Side-chain changes in a minibinder against Protein RKD1-like

The target was Protein RKD1-like from Pentapetalae, or possibly one domain of it: MGYINCGMQRERTRNLTLKEIENYFHLPIEKAAKKMEFSATVVKKICRKYGLSRWPHRKIQSMEKKISNWVESLSSNDPKERARAKKEIENLQREIAKFGEGSSKLGDD

The starting binder was: NEEEEEAEEEEEERREDKILIARMLLLAAEYLPVEYTLRIIKRVIRLFGPEAIERFARLKEKIKRDPDNAREYIKEFLKELLKELQ

Folding the sequences together gives this model.
């Protein structure tokens, strides 16, 4: 017996693509699912189908926190603090490139 | 004429900071989700001055009207910003 009722018919009529899901990776999965009008369980199933074993919100949140910290440090009057912020930006550039490399390897299968 | 040299060095340092940030933003536009890239730009855009803030607002309107091309619009915006700094 399928438990997909009329209230969930909208989830079935709207195809949820990985490209659409990727736009919400910066949110906790429950918030992301709510915005996409799907349950978190359905979103997790789709992600696992495409090889994404872990929702990346924590990693993206960590990157956002680092950005907030060095944005403030770049505004500092202390040249040593500005120099440290520049190094953090360079580190973040490498993290972003590595994240994109991992995402592009997921494939469309 | 040390005051002019110090002012020029400060201006050059701020320009170099902006270039570094713009290059980071281009990487984000290539590899991160569009919504997250826009949030990063929002956090840093004030460092580029009031004209850049206005252009970012216009970028957001353009994306709202044509979301399928959002990534390309963001990349164009950032490339123009970077070109002006160099």
């Amino acid at each position: 017996m399928g438990y997909i009722n009329c209230g969930m018919q909208r989830e079935r009529t709207r195809n949820l693509t990985l490209k659409e899901i990727e736009n919400y990776f910066h949110l906790p999965i429950e918030k992301a699912a709510k915005k996409m009008e799907f349950s978190a369980t359905v979103v997790k199933k789709i992600c696992r189908k495409y090889g994404l074993s872990r929702w990346p919100h924590r990693k993206i949140q960590s990157m956002e926190k680092k950005i907030s910290n060095w944005v403030e440090s770049l505004s500092s009057n202390d040249p040593k603090e500005r120099a440290r912020a520049k190094k953090e930006i360079e580190n973040l550039q490498r993290e972003i490139a590595k994240f994109g490399e991992g995402s592009s390897k997921l494939g469309d299968d | 004429n040390e005051e002019e040299e110090e002012a020029e060095e400060e201006e050059e340092e701020r320009r170099e900071d902006k270039i570094l940030i713009a290059r980071m933003l281009l990487l984000a536009a290539e590899y991160l989700p569009v919504e997250y890239t826009l949030r990063i730009i929002k956090r840093v855009i004030r460092l580029f001055g009031p004209e850049a803030i206005e252009r970012f607002a216009r970028l957001k309107e353009k994306i709202k009207r044509d979301p399928d091309n959002a990534r390309e619009y963001i990349k164009e915006f950032l490339k123009e910003l970077l070109k002006e700094l160099q």

Every structure and outcome described here reflects a computed prediction of the interface, and none was measured in a laboratory.

The first trial combined Met24Gln and Val44Ile. Against the starting design, the initial reference, the pair was predicted to give a poorer binder. Met24 had rested on the target's Trp70, Ile89, Gln93 and Ile96, and Val44 on its Trp70. The variant could not be placed reliably. A polar amide may have suited that largely hydrophobic patch badly, but the two changes were not separated.

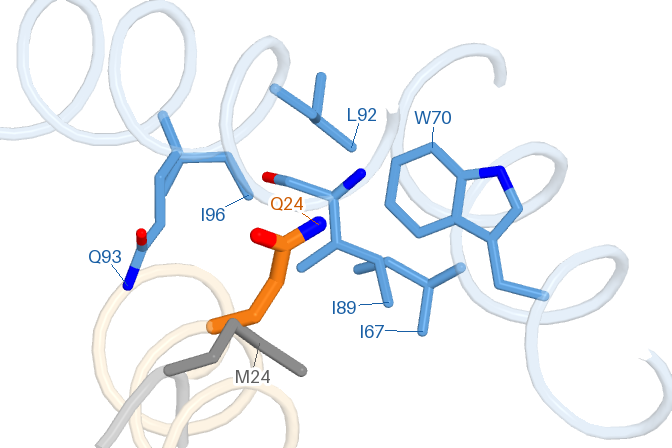
Met24Gln, with the old side chain gray, the new one orange, and target residues including Trp70, Ile89 and Ile96 blue. These views use one predicted model apiece and draw its polar contacts as dashes; some don't hold up in repeat predictions, and the text doesn't count them.

In silico, Met24Leu alone lowered affinity for the target, and the binding geometry was again uncertain. Since leucine is also hydrophobic, the patch may have needed the reach and flexibility of unbranched methionine as well as its nonpolar character.

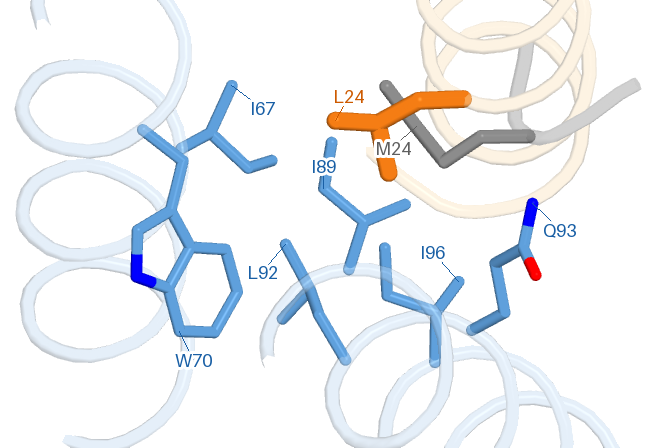
Met24Leu among the target's Trp70, Ile89, Gln93 and Ile96.

With Arg39Phe, in the binder's second helix, affinity was expected to decrease. Arginine had formed a salt bridge with the target's Glu64. No dependable complex emerged for the variant, but a rigid aromatic ring plausibly fitted poorly beside that carboxylate.

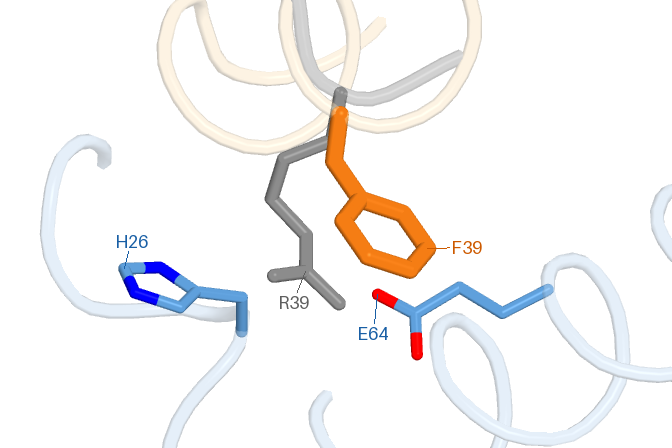
Arg39Phe beside the target's His26 and Glu64.

The variant carrying Glu35Arg and Arg46Asn was modelled as a worse binder than the reference. Glu35 had lain against the target's Asn23, while Arg46 only grazed its Val71. The variant's position was unresolved, and these modest contacts did not explain the loss.

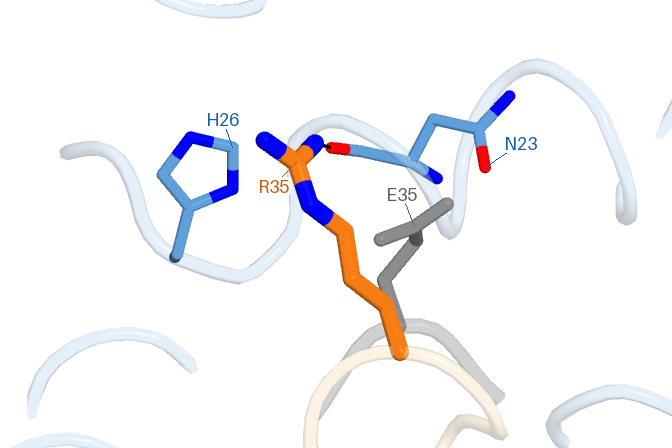
Glu35Arg near the target's Asn23 and His26.

Leu27Lys with Ala28Ile was predicted to leave the binder poorer than the reference. In the first helix, Leu27 had leaned on the target's Gln93, and Ala28 had scarcely reached its Ile96. Either the added charge or the branched bulk could have interfered, and there was no trustworthy structure to distinguish them.

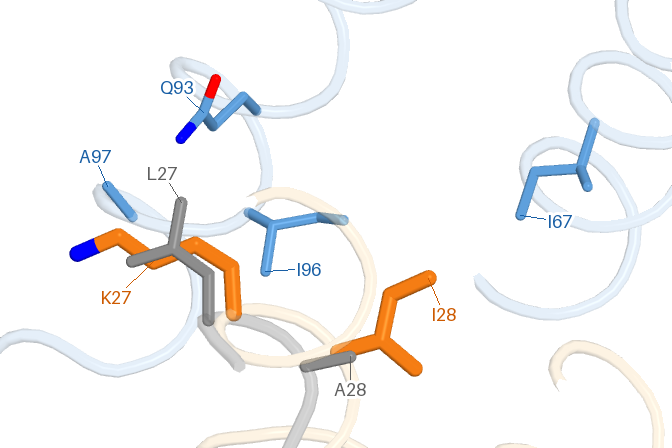
Leu27Lys and Ala28Ile with the target's Ile67, Gln93, Ile96 and Ala97.

Ala28Met raised the computed affinity, and this design became the reference. Methionine reached the target's Ile67, suggesting that a flexible nonpolar chain filled space that alanine had left empty. Elsewhere, the binder's Glu35 gained a hydrogen bond to target His26 and its Val44 met target Val71, although hydrogen bonds to the target's Gln93 and Ile60 were lost.

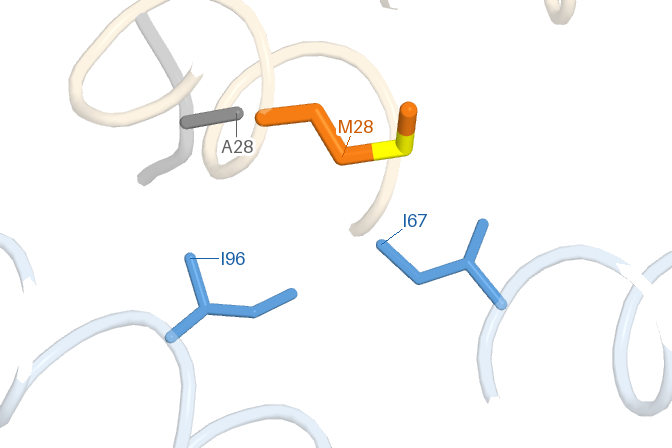
Ala28Met beside the target's Ile67 and Ile96.

With Arg39Trp, affinity was expected to fall sharply. In this reference the arginine only brushed the target's Glu64, so the lost contact hardly accounted for the effect. The variant found no well-defined position, and aromatic bulk seemed the likelier difficulty, as with phenylalanine.

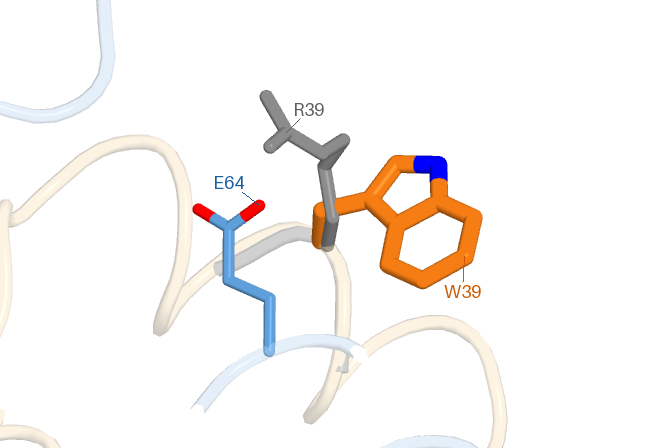
Arg39Trp laid onto the earlier design's pose, beside the target's Glu64.

The Leu32Lys variant was modelled as a far worse binder than the reference. From the loop between the binder's first two helices, leucine had nestled against the target's Met63, Ile96 and Phe99. The new arrangement was uncertain, but burying a charge among those nonpolar groups would probably have been costly.

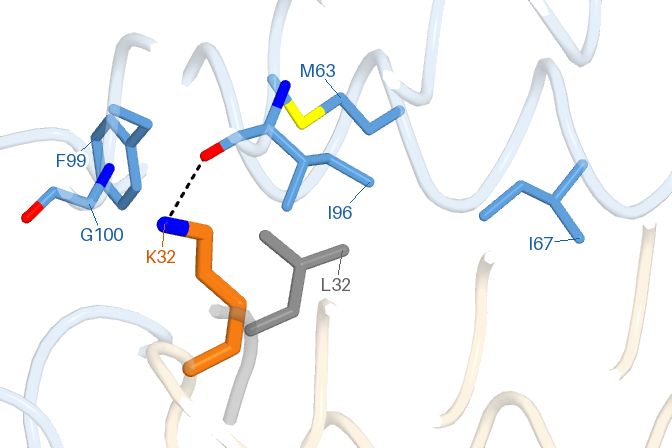
Leu32Lys among the target's Met63, Ile67, Ile96 and Phe99.

Against the reference, Val44Ser was predicted to make a much poorer binder. Valine had sat against the target's Val71, whereas the variant had no reliable placement. Small, polar serine presumably offered too little surface to cover that residue.

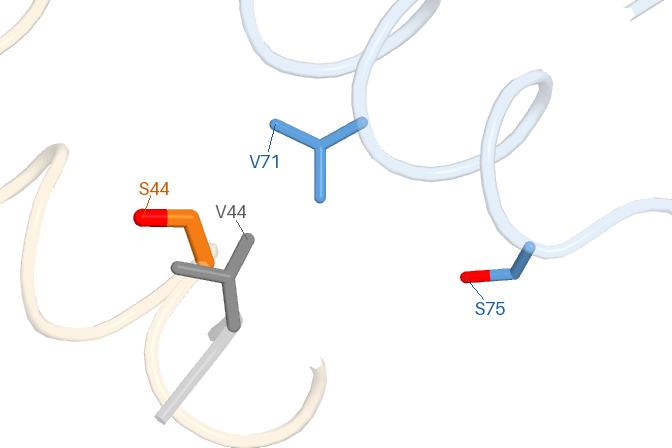
Val44Ser near the target's Val71 and Ser75.

In silico, Val44His raised affinity greatly, and it was carried forward. Histidine kept the contact with the target's Val71, extended to its Glu72 and formed a hydrogen bond with its Ser68. The ring apparently suited this mixed surface by combining packing area with polar atoms. The binder's Asp17, Ile21 and Ile40 also gained contacts with the target's Leu74, Val71 and Glu64, respectively.

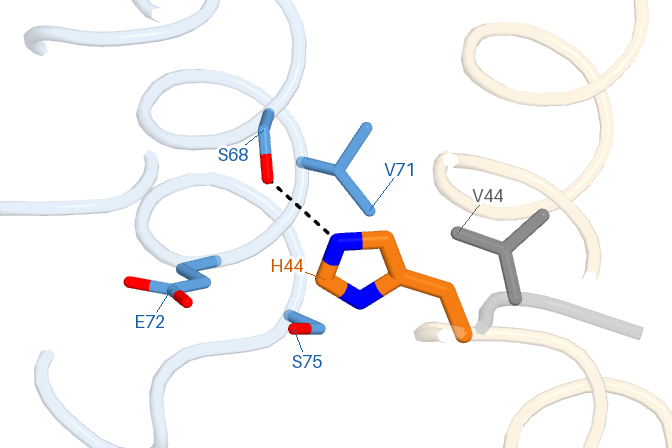
Val44His with the target's Ser68, Val71, Glu72 and Ser75.

With Tyr36Phe, affinity was expected to increase, and the change joined the reference. Both rings lay against the target's His26, Ile60 and Glu64, so the hydroxyl appeared dispensable. The gain may have arisen farther away, where the binder's Glu13 formed a salt bridge with target Arg82 and its Leu20 recovered a backbone hydrogen bond to target Gln93, even as contacts with target Trp70 fell away.

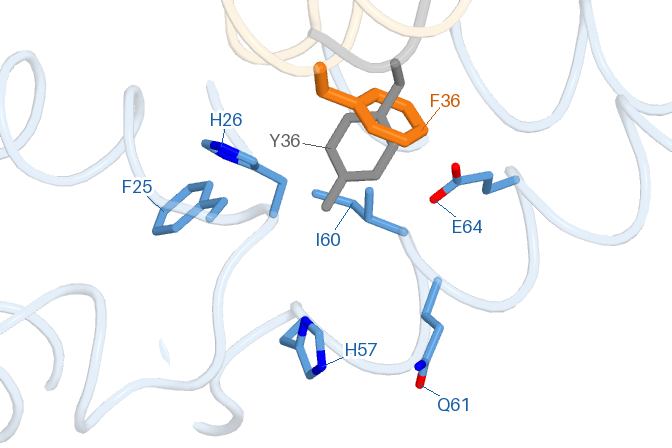
Tyr36Phe among target residues including His26, Ile60 and Glu64.

The variant with Asp17Asn and Leu27Thr was modelled as a worse binder than the reference. Asn17 added a hydrogen bond to the backbone of the target's Leu74, and Thr27 touched target Ile96 and Ala97 as well as Gln93. However, the binder's Leu20 lost its hydrogen bond to target Gln93, and its Leu32 left target Phe99. Those losses may have outweighed the gains, though neither change could be blamed individually.

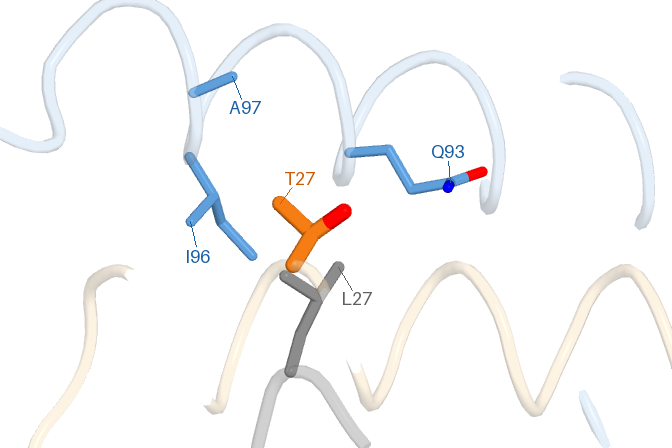
Leu27Thr beside the target's Gln93, Ile96 and Ala97.

Leu27Arg was predicted to leave the binder far poorer than the reference. Arginine retained contact with the target's Gln93 and added its Ile96, but the binder's Met24 parted from target Leu92 and Gln93, and the Leu20 hydrogen bond again disappeared. A long, charged side chain here seemed to unsettle neighbouring turns of the first helix.

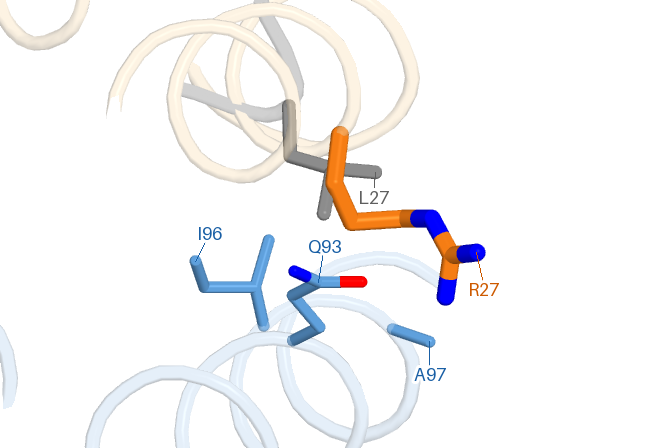
Leu27Arg beside the target's Gln93, Ile96 and Ala97.

Together, Arg14Asn and Ile21Val raised the computed affinity, and both were kept. Arg14 had formed a hydrogen bond to the backbone of the target's Leu74 but stood near its like-charged Arg82, whereas Asn14 made no lasting contact. Val21 held on to target Val71 while giving up Leu74, and the binder's Leu20 gained target Glu90. Relief of repulsion was a plausible cause, but neither change was tested alone.

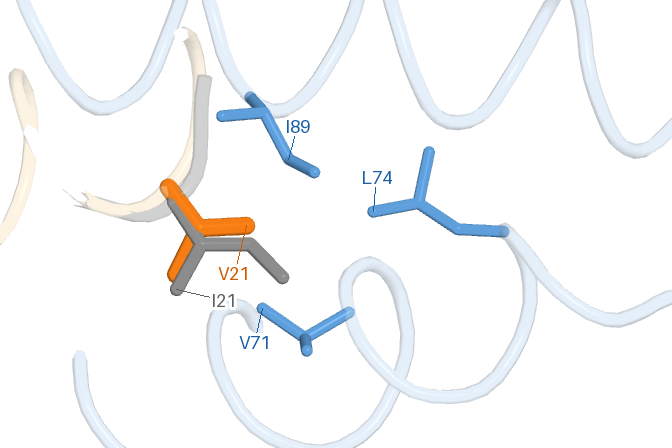
Ile21Val with the target's Val71, Leu74 and Ile89.

With Asp17Met and Arg39Gly, affinity was expected to stay about the same, and the reference was retained. Met17 still touched the target's Leu74 but lacked aspartate's salt bridge to its Lys86, and Gly39 gave up the bridge to target Glu64. Either these ion pairs contributed little, as is common for those exposed to water, or the changes offset each other.

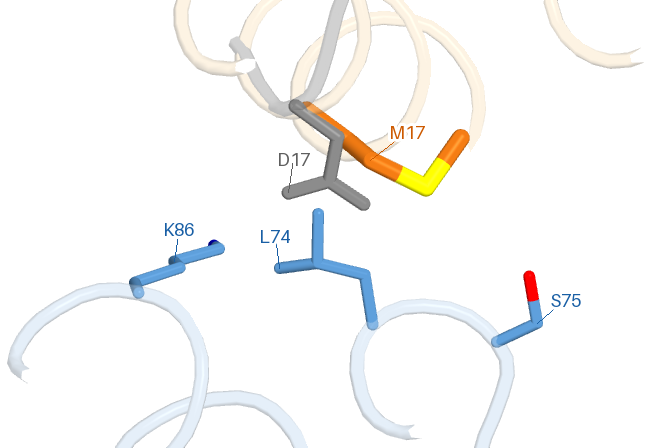
Asp17Met near the target's Leu74, Ser75 and Lys86.

The Leu20Tyr variant was modelled as a much worse binder than the reference. Leucine had fitted against the target's Lys86, Ile89 and Glu90, with a backbone hydrogen bond to its Gln93. Tyrosine kept only Ile89 of these and met target Trp70, while the binder's Glu13 and Asp17 lost their salt bridges to Lys86. The larger ring probably displaced the helix.

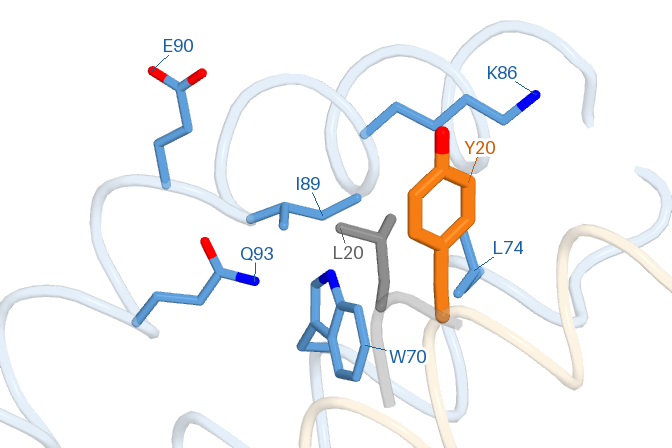
Leu20Tyr among the target's Trp70, Lys86, Ile89, Glu90 and Gln93.

Against the reference, Glu16Asp with Phe36Trp was predicted to give a far poorer binder. Glu16 had only skimmed the target's Lys86, and Asp16 made no persistent contact. Trp36 kept target Ile60 but lost His26 and Glu64. An oversized indole was a reasonable suspect, although the paired change left this unproven.

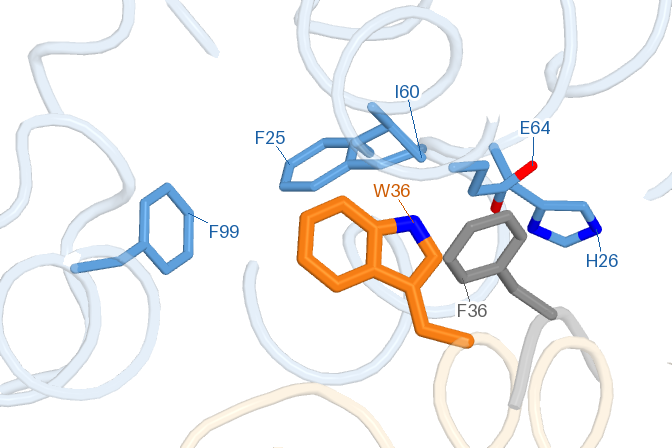
Phe36Trp with the target's Phe25, His26, Ile60, Glu64 and Phe99.

The best design overall carried Arg14Asn, Ile21Val, Ala28Met, Tyr36Phe and Val44His. It was predicted to bind far better than the starting design, with a confidently modelled interface. Its sequence was: NEEEEEAEEEEEENREDKILVARMLLLMAEYLPVEFTLRIIKRHIRLFGPEAIERFARLKEKIKRDPDNAREYIKEFLKELLKELQ

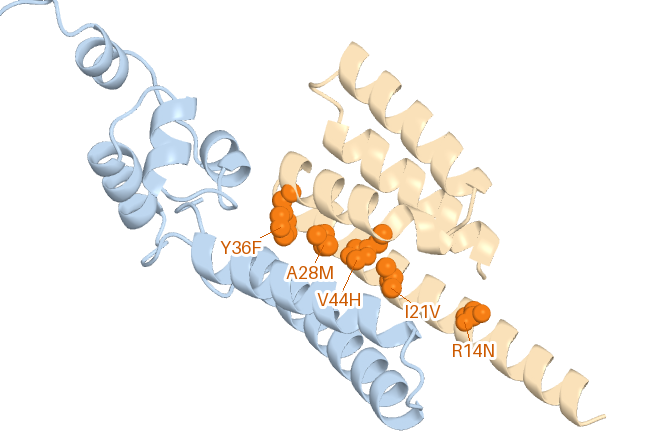
The final complex, with the target pale blue, the binder pale orange and side chains that differ from the start as orange spheres.

The predictions favored closely fitted nonpolar side chains along the target surface formed by Ile67, Ile89, Leu92, Gln93, Ile96 and Phe99. In the binder, these were leucine at positions 20, 27 and 32 and flexible methionine at 24 and 28. On the second helix, they favored phenylalanine at 36, against the target's His26, Ile60 and Glu64, and histidine at 44, over its Val71, although the hydrogen bond from histidine to target Ser68 did not persist. The binder's Glu13, Tyr31, Pro33, Ile40 and Arg43 also made contacts but were never varied, while the salt bridges from positions 17 and 39 appeared negotiable.

The predictions disfavored positive charge at binder positions 27 and 32, aromatic bulk at 20 and 39, leucine at 24 and serine at 44. On the weaker evidence of paired changes, they also argued against tryptophan at 36 and against arginine at 14, near the target's Arg82.